User: The target is the ribonuclease P protein component from an unclassified Ferrovum.

Target sequence: MANEKSFVGCDFNAVLARRCGKRGKLFRLFALPNGLDYGRFGQTVAKKICPKAVSRNYMKRVTRQLFRKHASDLMGLDVVLMHQTPFTSFTYNDVALEFEYLVKAIQSCRDLSSI

Starting nanobody, numbered sequentially: DVQLVESGGGLVQAGGSLRLSCAASGFTFSKYLMYWGRQAPGKGREWVSGINSSGSSTAYASSVKGRFTISRDNAKNTLYLQMNNLKPEDTALYYCVKSDREGSRSSGTGAAKYYWGQGTQVTVSS

Here is the predicted structure of the unmutated complex.
């Protein structure tokens, strides 16, 4: 249960350069096999997408918690989440369902042929 | 030298079961996340399942989830894949795969590098 290590050391450039991503209505997830027992998580939310810092911090907290909930399925992956659409607590169920869908979809990013 | 030796493949009818084994040597097996991969004829290599160094967490490709079970025995330096309800599309050469990184390490960026075994053939007839 090394959850705090998951939020340090994710290399956004390396993950995005792998060009393996899946898109939903709220998020894009990108992933890269990291070879570790745990997943690592980074995220961005542009001010253009969500101008209020309080709202951006809420969204980051929610997605970080969702990453922790799915930690077993995300072991061995560096994951970058890009927010596309702002959300609030009123739409949490939709957010959680999309996150779960995208976690299942990015398992294909474990393609080992490039090594 | 790292060695990964797969066994347990064979010919089986659709709906049947097989258990694959991978004997590992040349490294401290219990420190590494391990994968099973496969390659069907004319296709690229596909990730199938993974297990962390302790065996406490597992992950599966959607095509095999619910049918395949990965496990490991760190005392015997052996990785396993139990394959149930096999389908013709599971026909492939199955590989044991080791990361170049220890699983509990907190350092390292970019993609891991992987060592592949020789593979064991699984053929599922209809």
């Amino acid at each position: 249960m090394a959850n705090e290590k998951s939020f340090v050391g994710c290399d956004f450039n390396a993950v995005l350069a792998r060009r393996c991503g899946k898109r939903g209505k709220l998020f894009r997830l990108f992933a890269l096999p990291n070879g570790l027992d745990y997943g690592r998580f980074g995220q961005t939310v542009a001010k253009k997408i969500c101008p209020k810092a309080v709202s951006r911090n809420y969204m980051k907290r929610v997605t970080r918690q969702l990453f922790r909930k799915h930690a077993s399925d995300l072991m061995g992956l560096d994951v970058v989440l890009m927010h596309q659409t702002p959300f609030t607590s009123f739409t949490y169920n939709d957010v959680a369902l999309e996150f779960e869908y995208l976690v299942k979809a990015i398992q294909s990013c474990r393609d080992l042929s490039s090594i | 030298d790292v060695q990964l030796v797969e066994s347990g493949g064979g010919l089986v009818q659709a709906g049947g079961s097989l258990r694959l084994s991978c004997a590992a040597s040349g490294f401290t097996f219990s420190k590494y996340l391990m994968y099973w991969g496969r390659q069907a004829p004319g296709k690229g290599r596909e990730w199938v399942s993974g297990i962390n160094s302790s065996g406490s967490s597992t992950a599966y490709a959607s095509s095999v989830k619910g049918r395949f079970t990965i496990s490991r025995d760190n005392a015997k330096n052996t990785l396993y894949l139990q394959m149930n309800n096999l389908k013709p599309e599971d026909t492939a050469l199955y590989y044991c795969v080791k990361s170049d990184r220890e699983g509990s390490r907190s350092s390292g960026t970019g993609a891991a590098k992987y060592y592949w075994g020789q593979g064991t053939q699984v053929t599922v007839s209809s």

Every structure and outcome here is a prediction, with no binding measurements behind it.

What does G50L, in the binder's CDR2, do in the first trial?

Model: It ranks higher and becomes the reference. Glycine only grazes the target's M75, whereas leucine packs against both M75 and R110. The binder's N52 and S57 also settle onto M75. Filling this space with a nonpolar side chain seems to outweigh the loss of CDR3 hydrogen bonds to the target's P33 and G35.

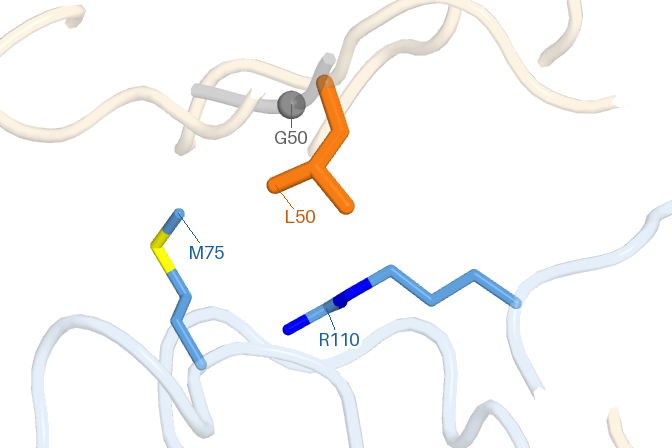
G50L beside the target's M75 and R110, with the old side chain gray, the new one orange and target residues blue. Only one of the repeated predictions is pictured each time, with dashes for its possible hydrogen bonds; a bond that most other predictions lack is treated as absent in the text.

User: What about Y35K/S57G?

Model: The pair ranks lower. In CDR1, tyrosine brushes the target's G35, while lysine finds no stable partner. In CDR2, glycine gives up most of serine's contact with the target's M75. The binder's L50 also leaves M75, so thinner packing there may contribute.

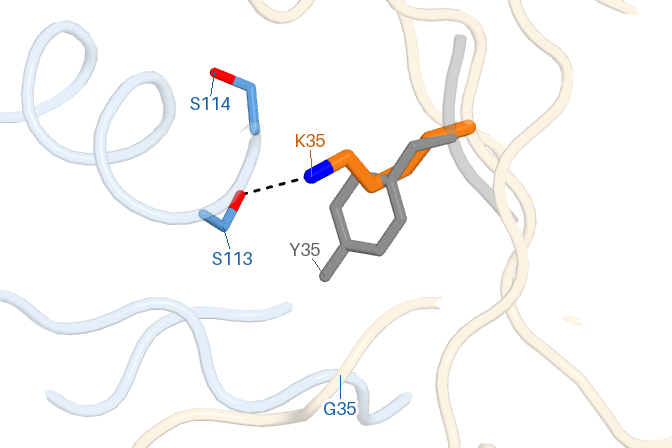
Y35K with the target's G35, S113 and S114.

User: And S99G/G108A/Y114S, all in CDR3?

Model: This ranks far lower, and the binder cannot be placed reliably. In the reference, S99 grazes the target's G35, the G108 backbone hydrogen-bonds to R40, and Y114 rests on I115. Removing that aromatic ring is a plausible cost, but the three effects are not separated.

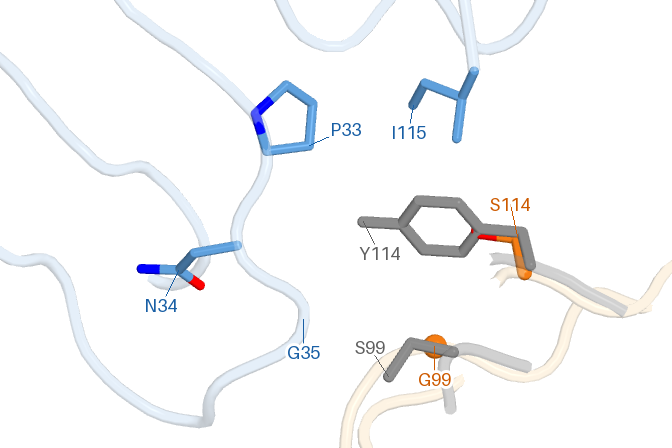
Y114S and S99G laid onto the reference pose, near the target's P33, G35 and I115.

User: How does G103N/G110I fare?

Model: It ranks below the reference. Both CDR3 glycines hydrogen-bond through their backbones, G103 to the target's D37 and G110 to D11. Asparagine makes its own bonds to D37, but the backbone pairing disappears, and isoleucine holds no lasting contact. The binder's R105 also loses its bond to the target's Y38, suggesting that larger residues disturb the loop's fit.

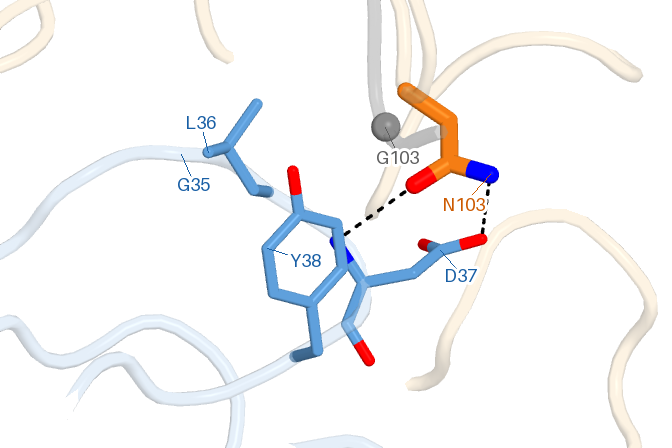
G103N by the target's L36, D37 and Y38.

User: What happens with L33F/R101H/G108T?

Model: The design ranks much lower, with no dependable pose. In the reference, CDR1's L33 lightly touches the target's G35–D37 loop and M75. In CDR3, R101 hydrogen-bonds to the target's N34 backbone and packs on L36, while G108 bonds to R40. Crowding or the loss of arginine's reach could be responsible.

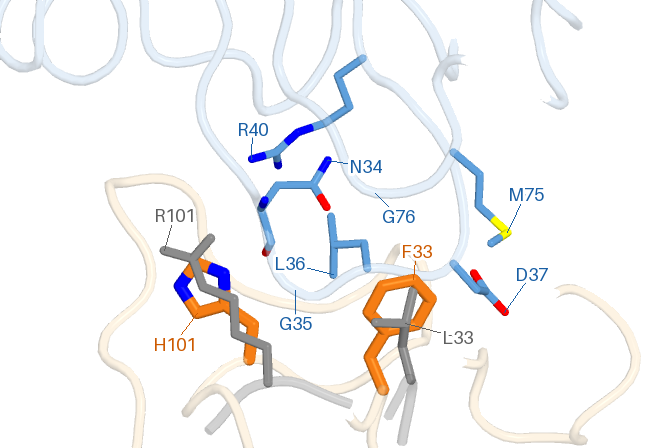
L33F and R101H among the target's N34, L36, R40 and M75.

User: And L33V/E102R?

Model: That too ranks far lower. Valine packs on the target's L36 and D37 more closely than leucine, while CDR3's arginine, like the glutamate before it, only skims L36. The binder's S53 loses its backbone bond to D37, and packing on the target's L32 and S113 goes. These changes do not clearly explain so large a drop.

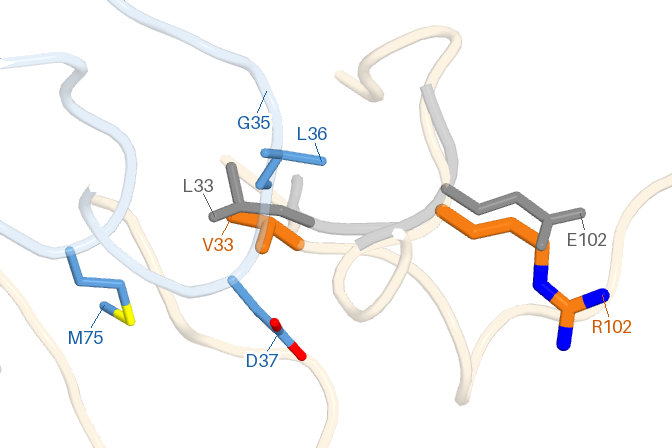
L33V and E102R near the target's G35, L36 and D37.

User: What does G103A do alone?

Model: It ranks about level with the reference, which stays. Alanine keeps the backbone pairing with the target's D37 and adds some packing there. A methyl group apparently fits without helping.

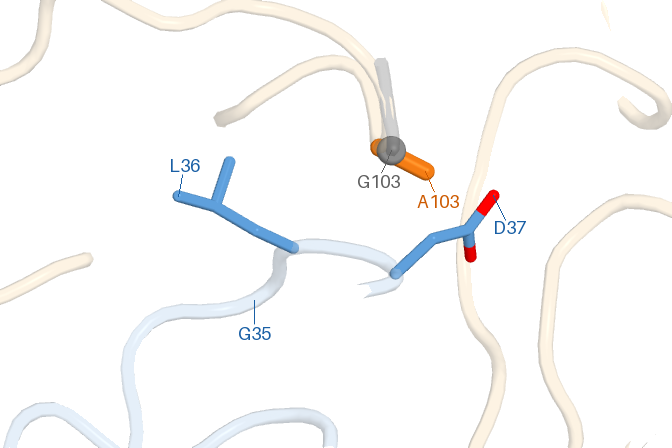
G103A next to the target's G35, L36 and D37.

User: And S104L, one position along?

Model: The ranking hardly moves. The hydrogen bond to the target's K5 comes from the binder's backbone, so leucine keeps it. New packing on the target's D37 comes with the binder's A111 leaving L32.

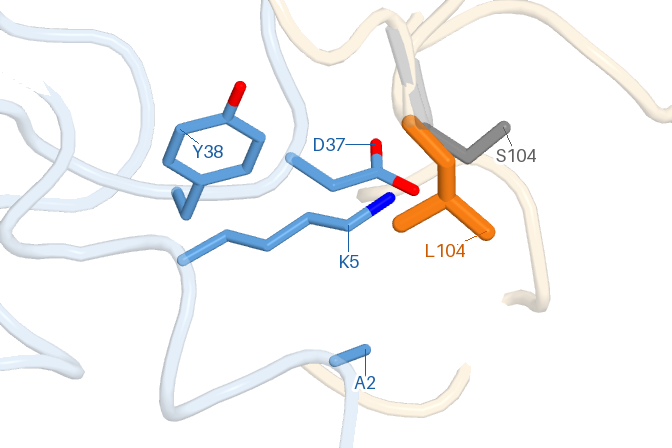
S104L with the target's K5, D37 and Y38.

User: What comes of S99A/S104Y/Y114W?

Model: Together they rank lower. Alanine packs on the target's G35, and tryptophan extends position 114's contact from I115 to P33 and L112. Y104 trades the K5 bond for packing on the target's A14, L32 and D78, plus a hydrogen bond to D78. However, the pose shifts, separating the binder's R101 from N34 and its N52 from M75. The added contacts may not repay that displacement.

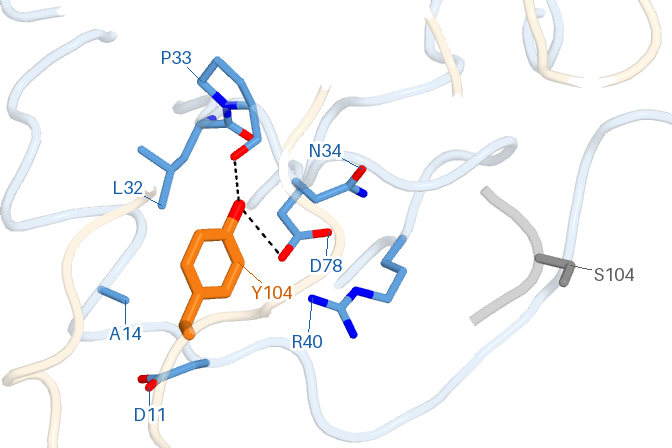
S104Y, with the old binder laid onto the new pose, near the target's A14, L32 and D78.

User: How about N52S/G103L?

Model: This one ranks far below the reference. In CDR2, serine keeps asparagine's contact with the target's D37 but misses M75. Leucine packs on D37 without the backbone pairing, and the binder's R105 again loses its bond to Y38. Both losses also accompany N103, hinting that position 103 has little room, though N52S may share the blame.

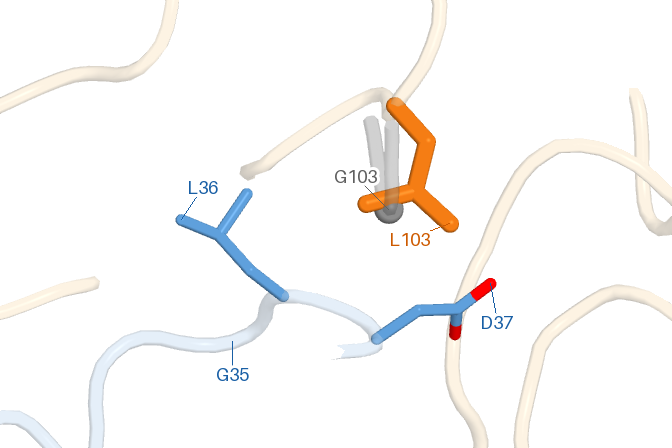
G103L against the target's G35, L36 and D37.

User: And S104H/Y114R?

Model: The pair ranks about the same. Histidine loses the K5 bond and only brushes the target's D37. Arginine leaves the target's I115 but packs on L112 and hydrogen-bonds to the backbones of R110 and L112, while the binder's A112 regains P33. Gains and losses may cancel.

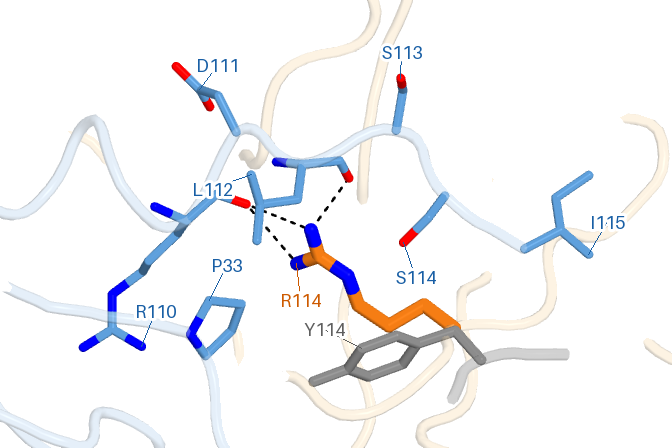
Y114R near the target's R110, L112 and I115.

User: What does S99N do?

Model: It ranks lower. Asparagine packs on the target's G35, which serine only grazes, and the binder's A112 gains contacts with P33 and N34. The contacts do not explain the decline.

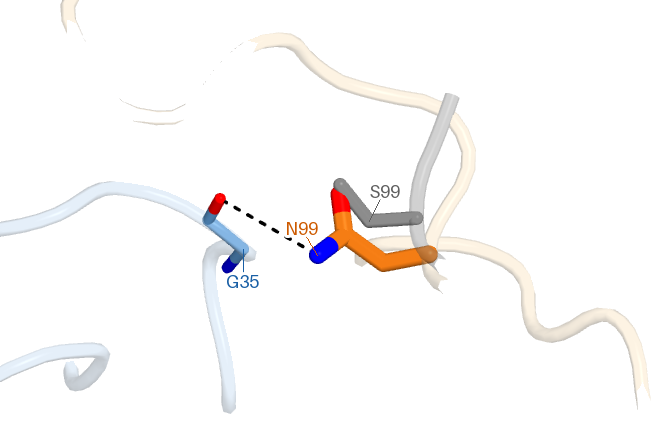
S99N facing the target's G35.

User: What about G108A/Y114F?

Model: This ranks higher and is the new reference. Alanine retains the backbone bond to the target's R40, though the binder's T109 leaves D11. Phenylalanine covers the target's P33, L112 and I115, where tyrosine rests only on I115. A ring without a hydroxyl plausibly suits that nonpolar patch, but neither replacement is tested alone. G108A is evidently tolerable here, which points toward S99G or Y114S in their earlier shared collapse.

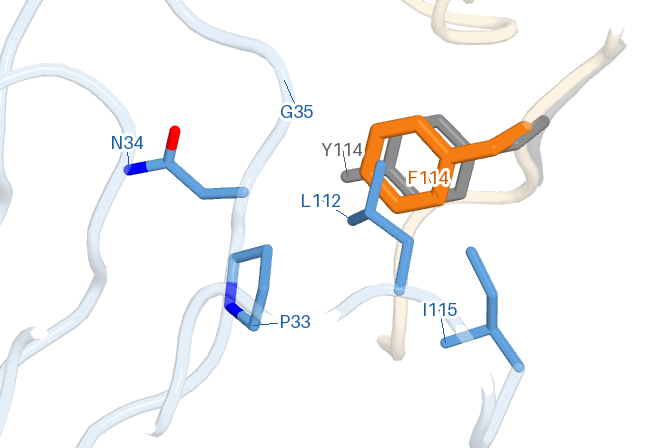
Y114F with the target's P33, L112 and I115.

User: And N52I?

Model: Its rank is essentially unchanged, so the reference stands. Isoleucine packs on the target's D37 and M75 just as asparagine does, suggesting that polarity is not essential here. The binder's A111 loses contact with L32.

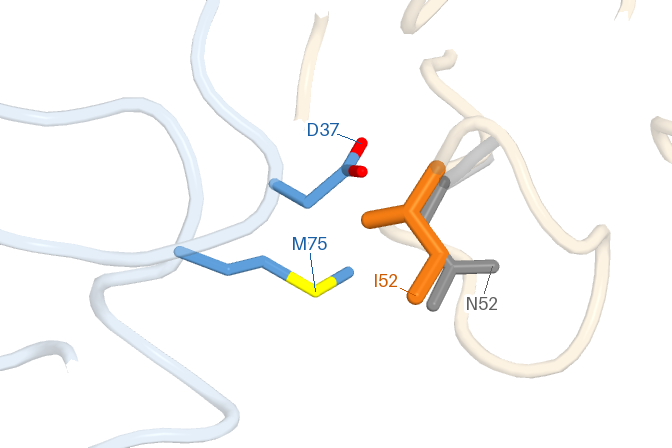
N52I beside the target's D37 and M75.

User: How does K31N/N52I/V97Y do?

Model: It ranks higher, and all three replacements carry forward. CDR1's position 31 has no steady contact before or after, and I52 keeps D37 and M75. At the base of CDR3, tyrosine takes over valine's packing on the target's L112, joined by the framework's R45. Meanwhile the binder's Y35 leaves L112, L50 leaves R110, and W47 loses a bond to Q107. With N52I neutral alone, a better fit around L112 is a reasonable guess, though V97Y is not isolated.

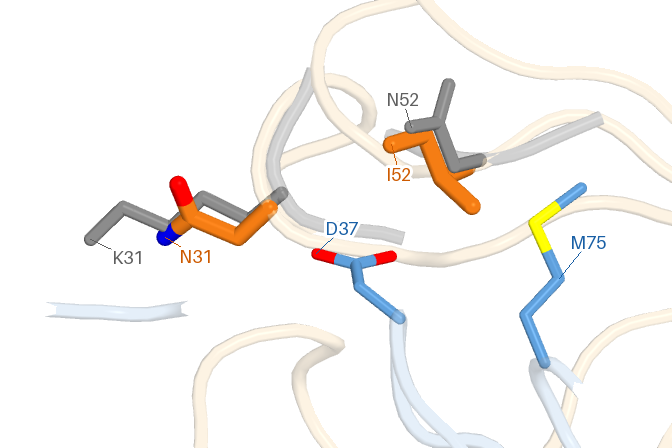
N52I and K31N, with the target's D37 and M75.

User: Which design is best overall?

Model: The one carrying K31N/G50L/N52I/V97Y/G108A/Y114F. It ranks far higher than the start, and its interface is predicted with confidence.

Final sequence: DVQLVESGGGLVQAGGSLRLSCAASGFTFSNYLMYWGRQAPGKGREWVSLIISSGSSTAYASSVKGRFTISRDNAKNTLYLQMNNLKPEDTALYYCYKSDREGSRSSATGAAKFYWGQGTQVTVSS

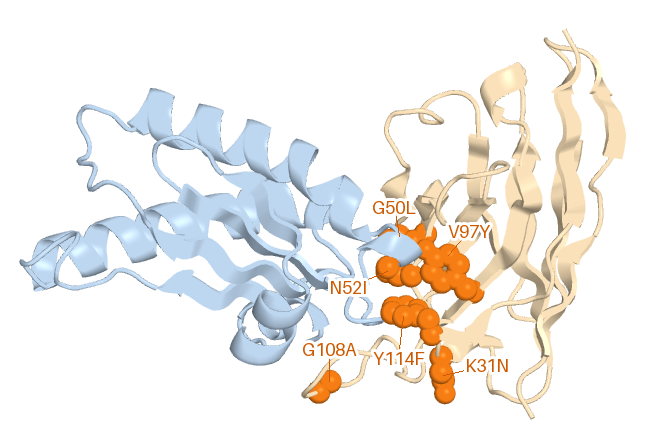
The final complex, with the target pale blue, the binder pale orange and side chains that differ from the start as orange spheres.

User: What does this target want from a binder?

Model: The predictions favor nonpolar cover for the target's P33, L112 and I115, supplied by the binder's aromatic F114, with Y95, Y97 and R45 also against L112. Around the target's M75, they favor keeping side chains at binder positions 52 and 57. Leucine beats glycine at 50, although its direct contacts fade in the final model.

The polar contacts rely largely on backbone. Binder residues 103, 104, 105, 108 and 110 hydrogen-bond to the target's D37, K5, Y38, R40 and D11, respectively, while S53 holds D37 and R101 reaches N34. Small residues look safest at 103, 108 and 110, whereas 104 tolerates leucine.

The predictions disfavor asparagine at 99 and, less certainly because they come in combinations, bulk at 103 or 110, serine at 114, and replacements of the binder's L33. Extra contacts alone do not ensure a higher rank, especially when the pose shifts or backbone bonds are lost.